# Nanobody substitutions against a prostaglandin-H2 D-isomerase-like protein

Target, a prostaglandin-H2 D-isomerase-like protein from colubroid snakes: MKSLLIALGLALCCLAQVEWEEVTTASDKHLGSWVNVAAACDSPDALEQIRHMSAFVAVLSKPREDVFSILAFVPMPDGCKKVTYQFRKGEDGKYHSHCDDTTVTVESLKALGESIMSIIKYDDFRTAILHSRTVTQDPEIIEKFKEECKRLGYSKDQIVVLNPTVKCQEE

Starting nanobody binder: QVQLVESGGALVQPGGSLRLSCAASGFTLKHYDNRWYRQAPGKEREWVAGMYSLENYISYEDSVKGRFTISRDDARNTVYLQMNSLKPEDTAVYYCNVIRLYQYWGQGTQVTVSS

Folding the sequences together gives this model.
Amino acid sequence: MKSLLIALGLALCCLAQVEWEEVTTASDKHLGSWVNVAAACDSPDALEQIRHMSAFVAVLSKPREDVFSILAFVPMPDGCKKVTYQFRKGEDGKYHSHCDDTTVTVESLKALGESIMSIIKYDDFRTAILHSRTVTQDPEIIEKFKEECKRLGYSKDQIVVLNPTVKCQEE
Amino acid sequence: QVQLVESGGALVQPGGSLRLSCAASGFTLKHYDNRWYRQAPGKEREWVAGMYSLENYISYEDSVKGRFTISRDDARNTVYLQMNSLKPEDTAVYYCNVIRLYQYWGQGTQVTVSS
Repeated sequence: MKSLLIALGLALCCLAQVEWEEVTTASDKHLGSWVNVAAACDSPDALEQIRHMSAFVAVLSKPREDVFSILAFVPMPDGCKKVTYQFRKGEDGKYHSHCDDTTVTVESLKALGESIMSIIKYDDFRTAILHSRTVTQDPEIIEKFKEECKRLGYSKDQIVVLNPTVKCQEE
Repeated sequence: QVQLVESGGALVQPGGSLRLSCAASGFTLKHYDNRWYRQAPGKEREWVAGMYSLENYISYEDSVKGRFTISRDDARNTVYLQMNSLKPEDTAVYYCNVIRLYQYWGQGTQVTVSS
């Protein structure tokens, strides 16, 4: 009797942090360093590259109210690449970046605790990315990410947990 | 080995000022994001201010803009929060937070604004 009641109490406490919540406005609390720790992708070619990729750092800044910037330290086979992307808020209320001939759109941001999940739309495919403040692999957050990816239509084979060894950092 | 120690919390009257300090050991603060959070009784911990060395960027939560200033002394490896024009709603435990690949928190320092 008491063990069941205690279990119910613990379950009720956990319900307060069960689901991803939509982030409707980027706020200054989200600025700074992030680690990309897991991803889902519906492009076979991109997925194959992601499958072997290490976790990497991205730094979010806001140079203007309608612009945010991502500085990423991307592990490539020939070394680390430092890249910068700028996103501008469009008339549709979403942030867009133009890379070569491709438009990249932030479709949504979702938060669970200290973690953020982003849905990024390219011309031909869509990615979901799990952002963590640290390189730590929290099994519960990883499982919640996988569950949300499946709800969004990604198959199990399209979801990858990145290699937790970060190879690329600022010099 | 890695340690953050906050100090400077006190009881002050409305309109007063305090400077909080967060001394770091075991790593160099300027290579990390340096942030201040606060937690009032019965409320969630909330972000107050951040300083980002890679971008030389400083940002504040709206309710503290113009009253609070985050700064860092690299020689002392210490980050500060200068709090001016304090209000009763600023009453909270203040935490320093340092993040890059790993996250570290201090123990907190109590700030109470009351007559």

In the starting model, the binder's CDR1, CDR2 and framework Trp47 cover target residues Asp28 to Ser33, and CDR2 also reaches target Val59 and Lys62. CDR3 lies along the target's Arg133 to Val135 loop and meets Val166 and Glu170 near its C-terminus.

Every structure and binding outcome here comes from computed models of the interface, not from measurement. Residues are numbered sequentially along each chain, not by an antibody scheme. Each variant is made from and compared with the working design, the best so far.

## 1. Position 29 in CDR1

The binder with leucine 29 to phenylalanine is predicted to be comparable to the starting design. Neither side chain touches the target consistently, so the larger ring has no evident partner. The starting design remains the working design.

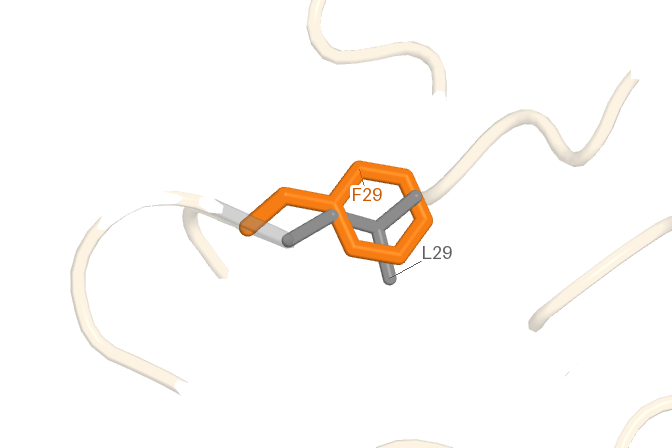
Leucine 29 to phenylalanine, with the old side chain gray and the new one orange; target residues, blue in close-ups, are too distant to be drawn here. The close-ups each come from a single predicted structure, whose polar contacts are dashed; some don't hold up in repeat predictions, and the text doesn't count them.

## 2. Position 102 in CDR3

For tyrosine 102 to glutamate, predicted binding is much lower. Tyr102 rests against target Val135, whereas the variant has no reliable docked model. Trading an aromatic ring for a charge beside a nonpolar residue may be costly in this background. The substitution is dropped.

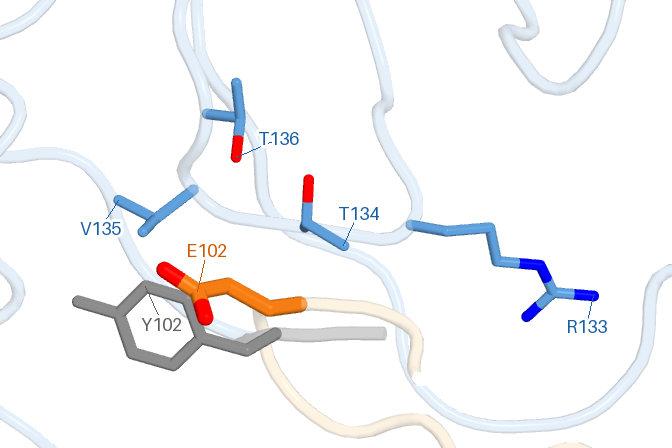
Tyrosine 102 to glutamate, laid onto the earlier pose beside target Arg133 to Thr136.

## 3. Positions 35 and 101 in CDR1 and CDR3

Modelled binding after arginine 35 to glycine and leucine 101 to isoleucine is worse than that of the working design. Binder Arg35 sits near the like-charged target Arg133, while Leu101 contacts target Val166 and forms a backbone hydrogen bond with Val135. The variant cannot be placed with confidence, so any relief of repulsion goes unseen. Neither change is kept.

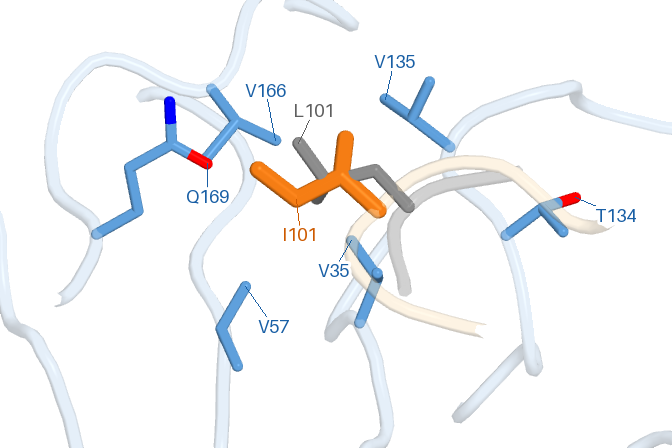
Leucine 101 to isoleucine, with target Val35, Val57, Val135 and Val166.

## 4. Positions 99 and 102 in CDR3

With isoleucine 99 to aspartate and tyrosine 102 to isoleucine, the complex is predicted to hold together less tightly. Ile99 lies against target Arg133 and Thr134, and Tyr102 against Val135. Aspartate could in principle pair with the arginine, but the variant's placement is too uncertain to show this. Both substitutions are discarded.

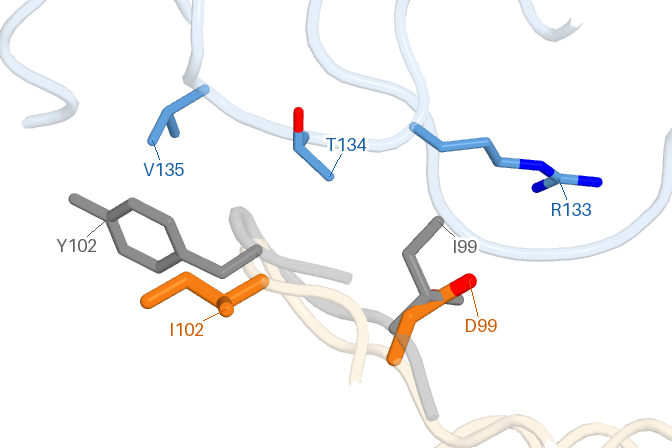
Isoleucine 99 to aspartate and tyrosine 102 to isoleucine, with target Arg133, Thr134 and Val135.

## 5. Positions 35 and 100 in CDR1 and CDR3

The variant with arginine 35 to tryptophan and arginine 100 to tyrosine falls far below the working design in predicted binding. It removes the charge near target Arg133, but also the salt bridge from Arg100 to target Glu170. No dependable pose emerges, and either bulky ring could be responsible. The working design stands.

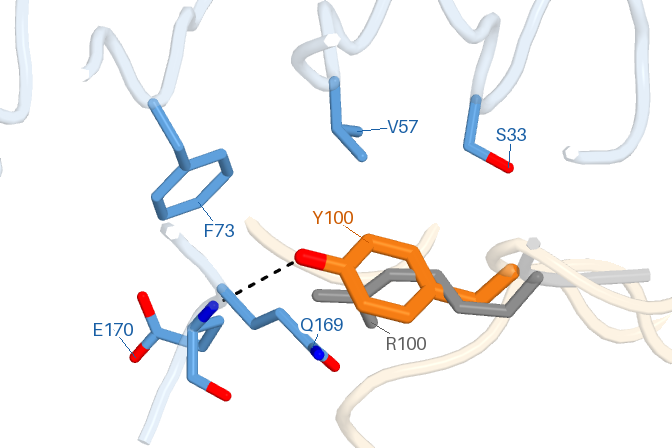
Arginine 100 to tyrosine, with target Ser33, Val57, Phe73, Gln169 and Glu170.

## 6. Positions 57 and 99 in CDR2 and CDR3

The binder with tyrosine 57 to phenylalanine and isoleucine 99 to leucine is predicted to be much stronger. Phe57 gives up tyrosine's hydrogen bond to the target Lys62 backbone, keeps Leu31 and now meets Ser61. Leu99 retains target Arg133 but leaves Thr134.

Elsewhere, binder Glu55 reaches target Leu71, and hydrogen bonds join binder Arg100 to the target Glu170 backbone and binder Gln103 to target Glu114. These additions suggest a better overall seating, although neither substitution can be credited alone. This variant becomes the working design.

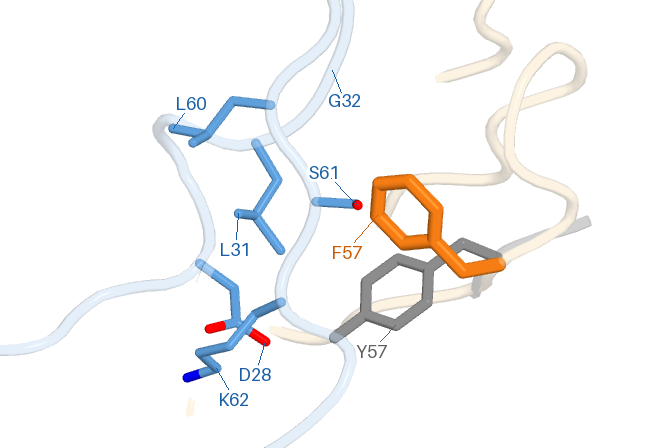
Tyrosine 57 to phenylalanine, with target Leu31, Ser61 and Lys62.

## 7. Positions 52 and 99 in CDR2 and CDR3

For tyrosine 52 to serine and leucine 99 to tyrosine, computed binding is far lower. Tyr52 covers target Leu31 and Gly32, a surface that serine is probably too small to fill, and a ring at 99 may crowd target Arg133. Without a trustworthy model of the complex, both explanations are tentative. The pair is rejected.

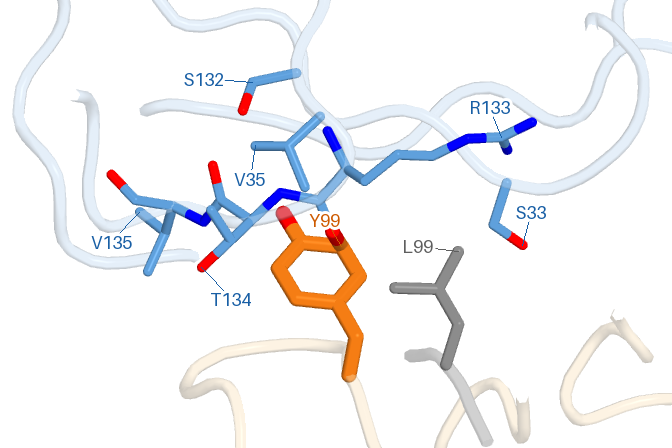
Leucine 99 to tyrosine, with target Ser33, Val35, Arg133 and Thr134.

## 8. Positions 57 and 100 in CDR2 and CDR3

Predicted binding after phenylalanine 57 to isoleucine and arginine 100 to glutamine is much worse. Ile57 only grazes target Leu31 and Ser61, where the ring sat closely. Gln100 scarcely reaches target Glu170, losing arginine's hydrogen bond there and its salt bridge, now with Glu171. Binder Glu55 also leaves target Leu71, and a new salt bridge from binder Lys65 to target Asp28 does not compensate. Neither change is retained.

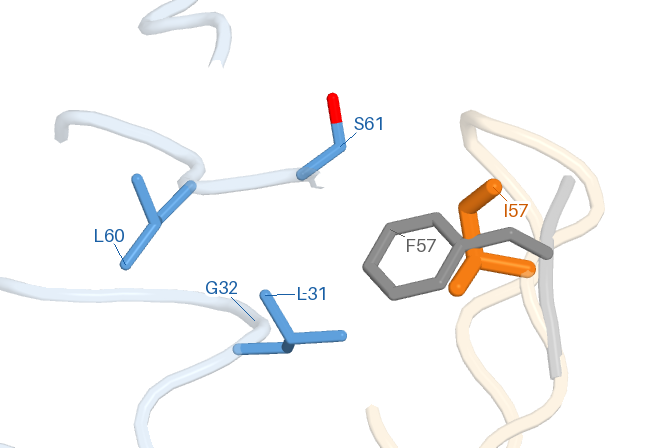
Phenylalanine 57 to isoleucine, with target Leu31, Gly32, Leu60 and Ser61.

## 9. Positions 34 and 102 in CDR1 and CDR3

With asparagine 34 to aspartate and tyrosine 102 to glutamate, the modelled complex binds more tightly. Position 34 makes no stable target contact before or after. Glu102 exchanges packing on target Val135 for a hydrogen bond to Thr136, and binder Glu55 gains target Val59.

Glu102 alone fares poorly in variant 2, so its effect appears to depend on Asp34, the changes at 57 and 99, or both. This variant becomes the working design.

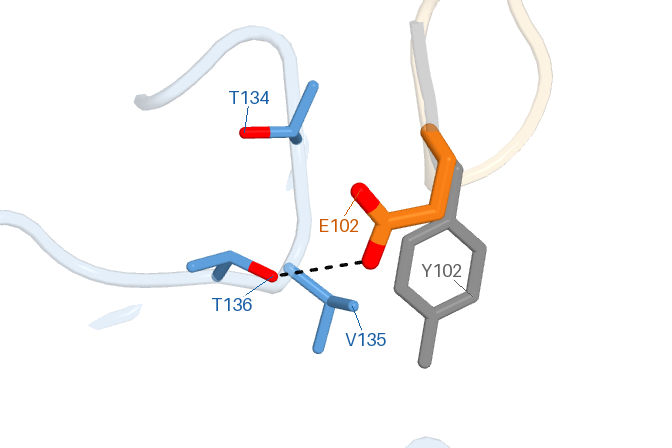
Tyrosine 102 to glutamate, with target Thr134, Val135 and Thr136.

## 10. Position 59 in CDR2

The serine 59 to threonine variant parallels the working design in predicted binding. Threonine preserves the hydroxyl group and the hydrogen bond to target Asp28. It also adds contact with target Leu31, with no evident benefit, and Ser59 stays.

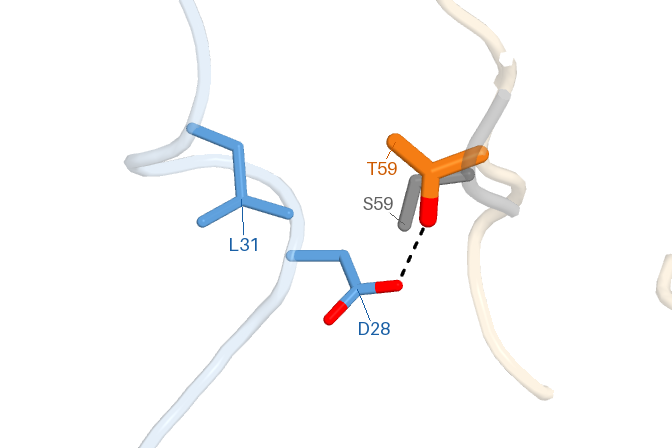
Serine 59 to threonine, with target Asp28 and Leu31.

## 11. Position 100 in CDR3

The binder with arginine 100 to glutamine is expected to bind comparably to the working design. Glutamine merely brushes target Gln169, forfeiting the Glu170 hydrogen bond and Glu171 salt bridge. These bonds thus seem dispensable here, which points to Ile57 as the likelier problem in variant 8, although the backgrounds differ. Arg100 is retained.

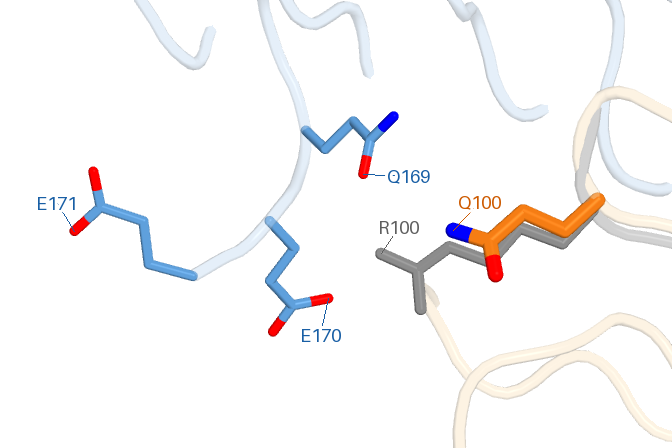
Arginine 100 to glutamine, with target Gln169, Glu170 and Glu171.

## 12. Positions 59 and 99 in CDR2 and CDR3

For serine 59 to threonine and leucine 99 to proline, predicted binding is much lower. Pro99 still touches target Arg133, but binder Leu101 loses its backbone bond to target Val135 and its contact with Val166. Position 59 no longer hydrogen bonds to target Asp28, and binder Tyr37 replaces Gln103 as the partner of target Glu114.

Because Thr59 alone is tolerated, proline is the probable cause, perhaps by bending the CDR3 backbone. The variant is discarded.

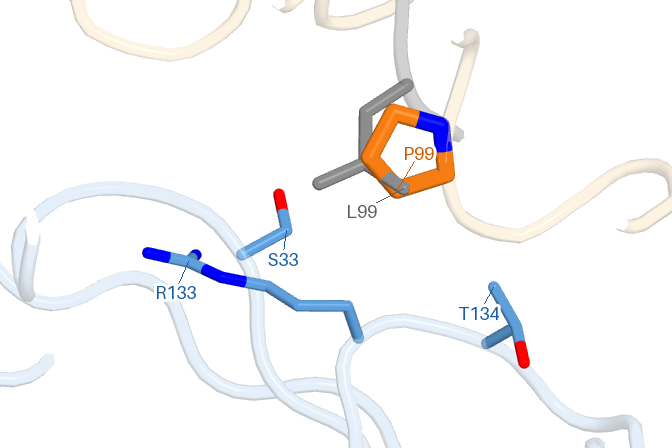
Leucine 99 to proline, with target Ser33, Arg133 and Thr134.

## 13. Positions 54 and 55 in CDR2

Computed binding after leucine 54 to tyrosine and glutamate 55 to serine is worse. Tyr54 keeps target Val59 and Glu170 and adds Phe73, but the short Ser55 loses glutamate's contacts with target Val59, Ser61 and Leu71. Binder Ser59 also loses its hydrogen bond to target Asp28. Reduced coverage of the target's strands may outweigh the added ring, and the working design is unchanged.

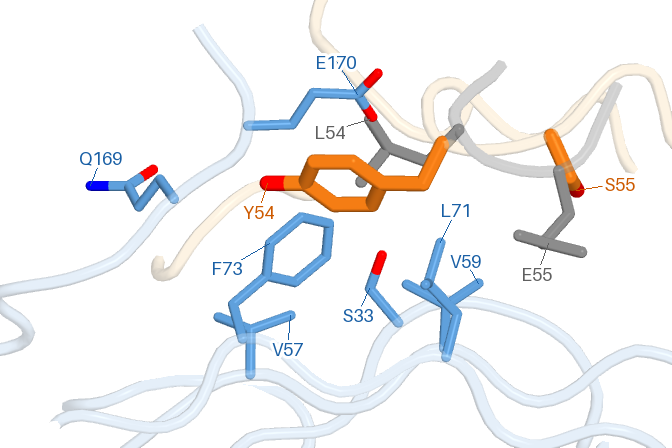
Leucine 54 to tyrosine and glutamate 55 to serine, with target Val59, Leu71, Phe73 and Glu170.

## 14. Positions 57 and 102 in CDR2 and CDR3

With phenylalanine 57 to tyrosine and glutamate 102 to aspartate, the complex is predicted to bind far less tightly. Tyr57 regains its hydrogen bond to the target Lys62 backbone but leaves Ser61. Asp102, one carbon shorter than glutamate, loses the bond to target Thr136 and only skims that loop. Either change could account for the decline, and neither is kept.

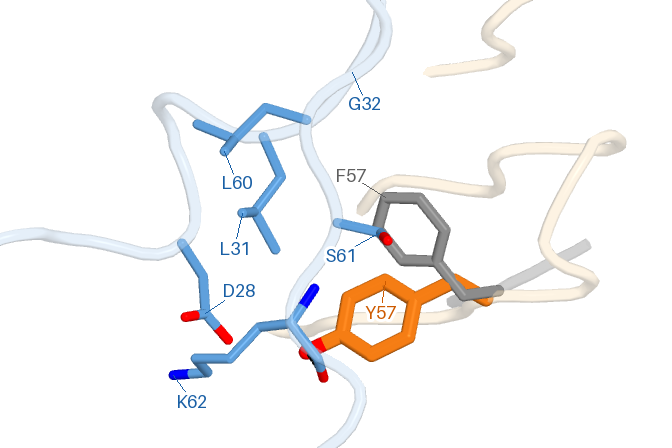
Phenylalanine 57 to tyrosine, with target Leu31, Ser61 and Lys62.

## 15. Positions 52 and 101 in CDR2 and CDR3

The variant with tyrosine 52 to glutamine and leucine 101 to isoleucine greatly underperforms the working design in predicted binding. Gln52 hydrogen bonds to the target Leu60 backbone but loses Leu31. Ile101 keeps the backbone bond to target Val135 and touches more residues, including Val57 and Gln169.

However, binder Asp33 loses a hydrogen bond to target Ser33, and binder Leu54 and Glu55 leave target Val59. Removing the ring may unseat CDR2, although Ile101 could also contribute. Both changes are dropped.

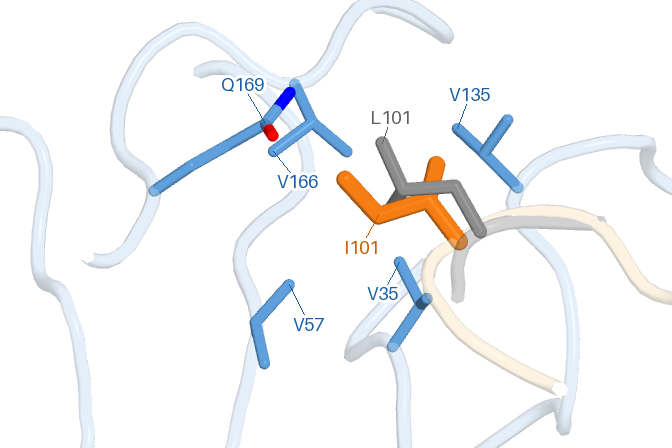
Leucine 101 to isoleucine, with target Val57, Val135, Val166 and Gln169.

## 16. Position 54 in CDR2

The binder with leucine 54 to proline is predicted to match the working design. Proline trades target Val59 for Leu71 and keeps Glu170. Gains elsewhere, including a hydrogen bond from binder Arg100 to target Ser33, may offset losses such as that from binder Gln103 to target Glu114. Leu54 remains.

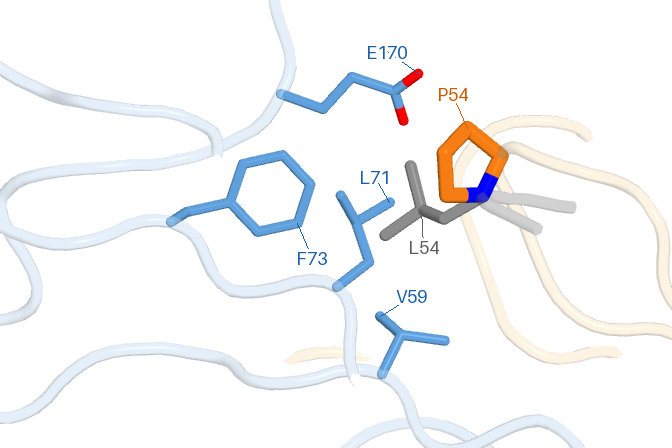
Leucine 54 to proline, with target Val59, Leu71, Phe73 and Glu170.

## 17. Position 29 in CDR1

For leucine 29 to phenylalanine, predicted binding is higher. Leucine has no lasting target contact, and phenylalanine only just reaches target Glu171. However, binder Tyr32 now lies against target Ser33 and Val57, and binder Asp33 against target Gly32, while binder Gln103 leaves target Thr134.

The benefit is probably an indirect repositioning of CDR1. Since the same substitution is neutral in variant 1, it appears to require the intervening changes. This variant becomes the working design.

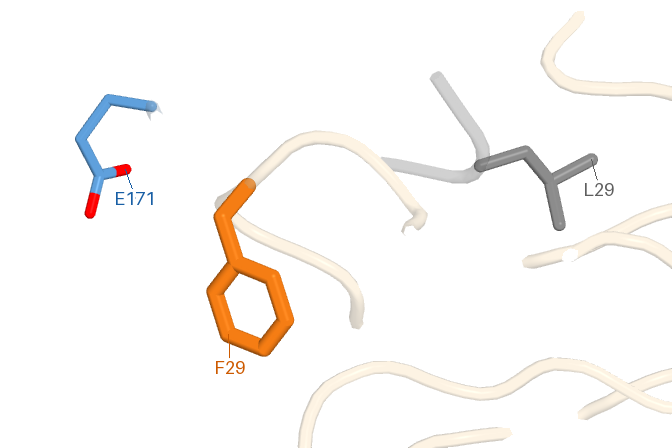
Leucine 29 to phenylalanine near target Glu171, with the old binder laid onto the new pose.

## 18. Positions 99 and 100 in CDR3

Modelled binding after leucine 99 to methionine and arginine 100 to leucine is worse. Met99 keeps target Arg133 and adds Ser33, but Leu100 loses arginine's bonds to target Gln169, Glu170 and Glu171. The CDR1 packing gained in variant 17 also disappears. Since glutamine is tolerated at 100 in variant 11, that lost packing or a nonpolar residue beside the acidic tail may matter more than the charge. Neither substitution is kept.

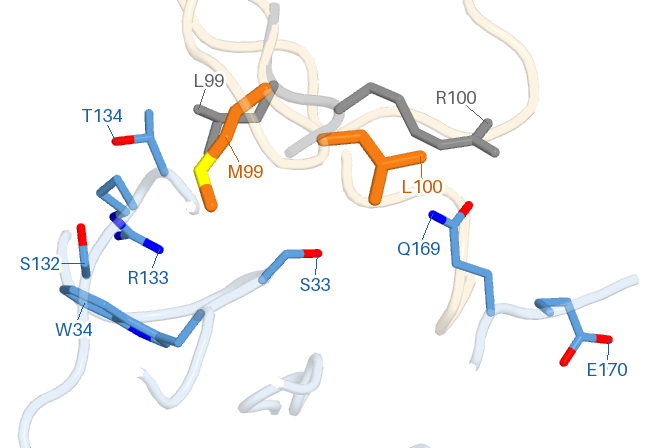
Leucine 99 to methionine and arginine 100 to leucine, with target Ser33, Arg133, Gln169 and Glu170.

## Final design and target preferences

The best design overall is variant 17: QVQLVESGGALVQPGGSLRLSCAASGFTFKHYDDRWYRQAPGKEREWVAGMYSLENFISYEDSVKGRFTISRDDARNTVYLQMNSLKPEDTAVYYCNVLRLEQYWGQGTQVTVSS

It carries Phe29, Asp34, Phe57, Leu99 and Glu102. Its interface is modelled with confidence, and its predicted binding is far better than that of the starting design.

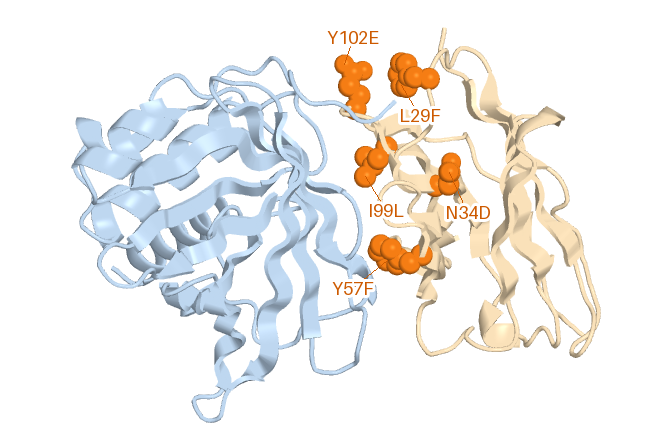
The final complex, with the target pale blue, the binder pale orange and side chains that differ from the start as orange spheres.

The predictions favor aromatic rings over target Leu31, supplied by binder Tyr52 and Phe57, with Trp47 against the adjoining helix. Binder Asp33 and a small hydroxyl residue at 59 provide hydrogen bonds to target Ser33 and Asp28. Leucine or proline at binder 54 and the long Glu55 suit the strands around target Val59 and Leu71.

In CDR3, the models favor leucine at 99 against target Arg133 and a backbone that lets Leu101 pair with target Val135. Position 100 accepts arginine or glutamine beside the target's acidic tail. Phe29 and the Asp34 and Glu102 pair appear to help in context, although none holds a firm target contact in the final model.

The predictions argue against proline at binder 99 and, less certainly because they come from paired substitutions, against removing the rings at 52 or 57, shortening 55 or 102, and placing hydrophobic residues at 100. Neither variant replacing binder Arg35 helps, despite its nearness to target Arg133. Added contacts at one residue are a poor guide when they accompany losses across the rest of the interface.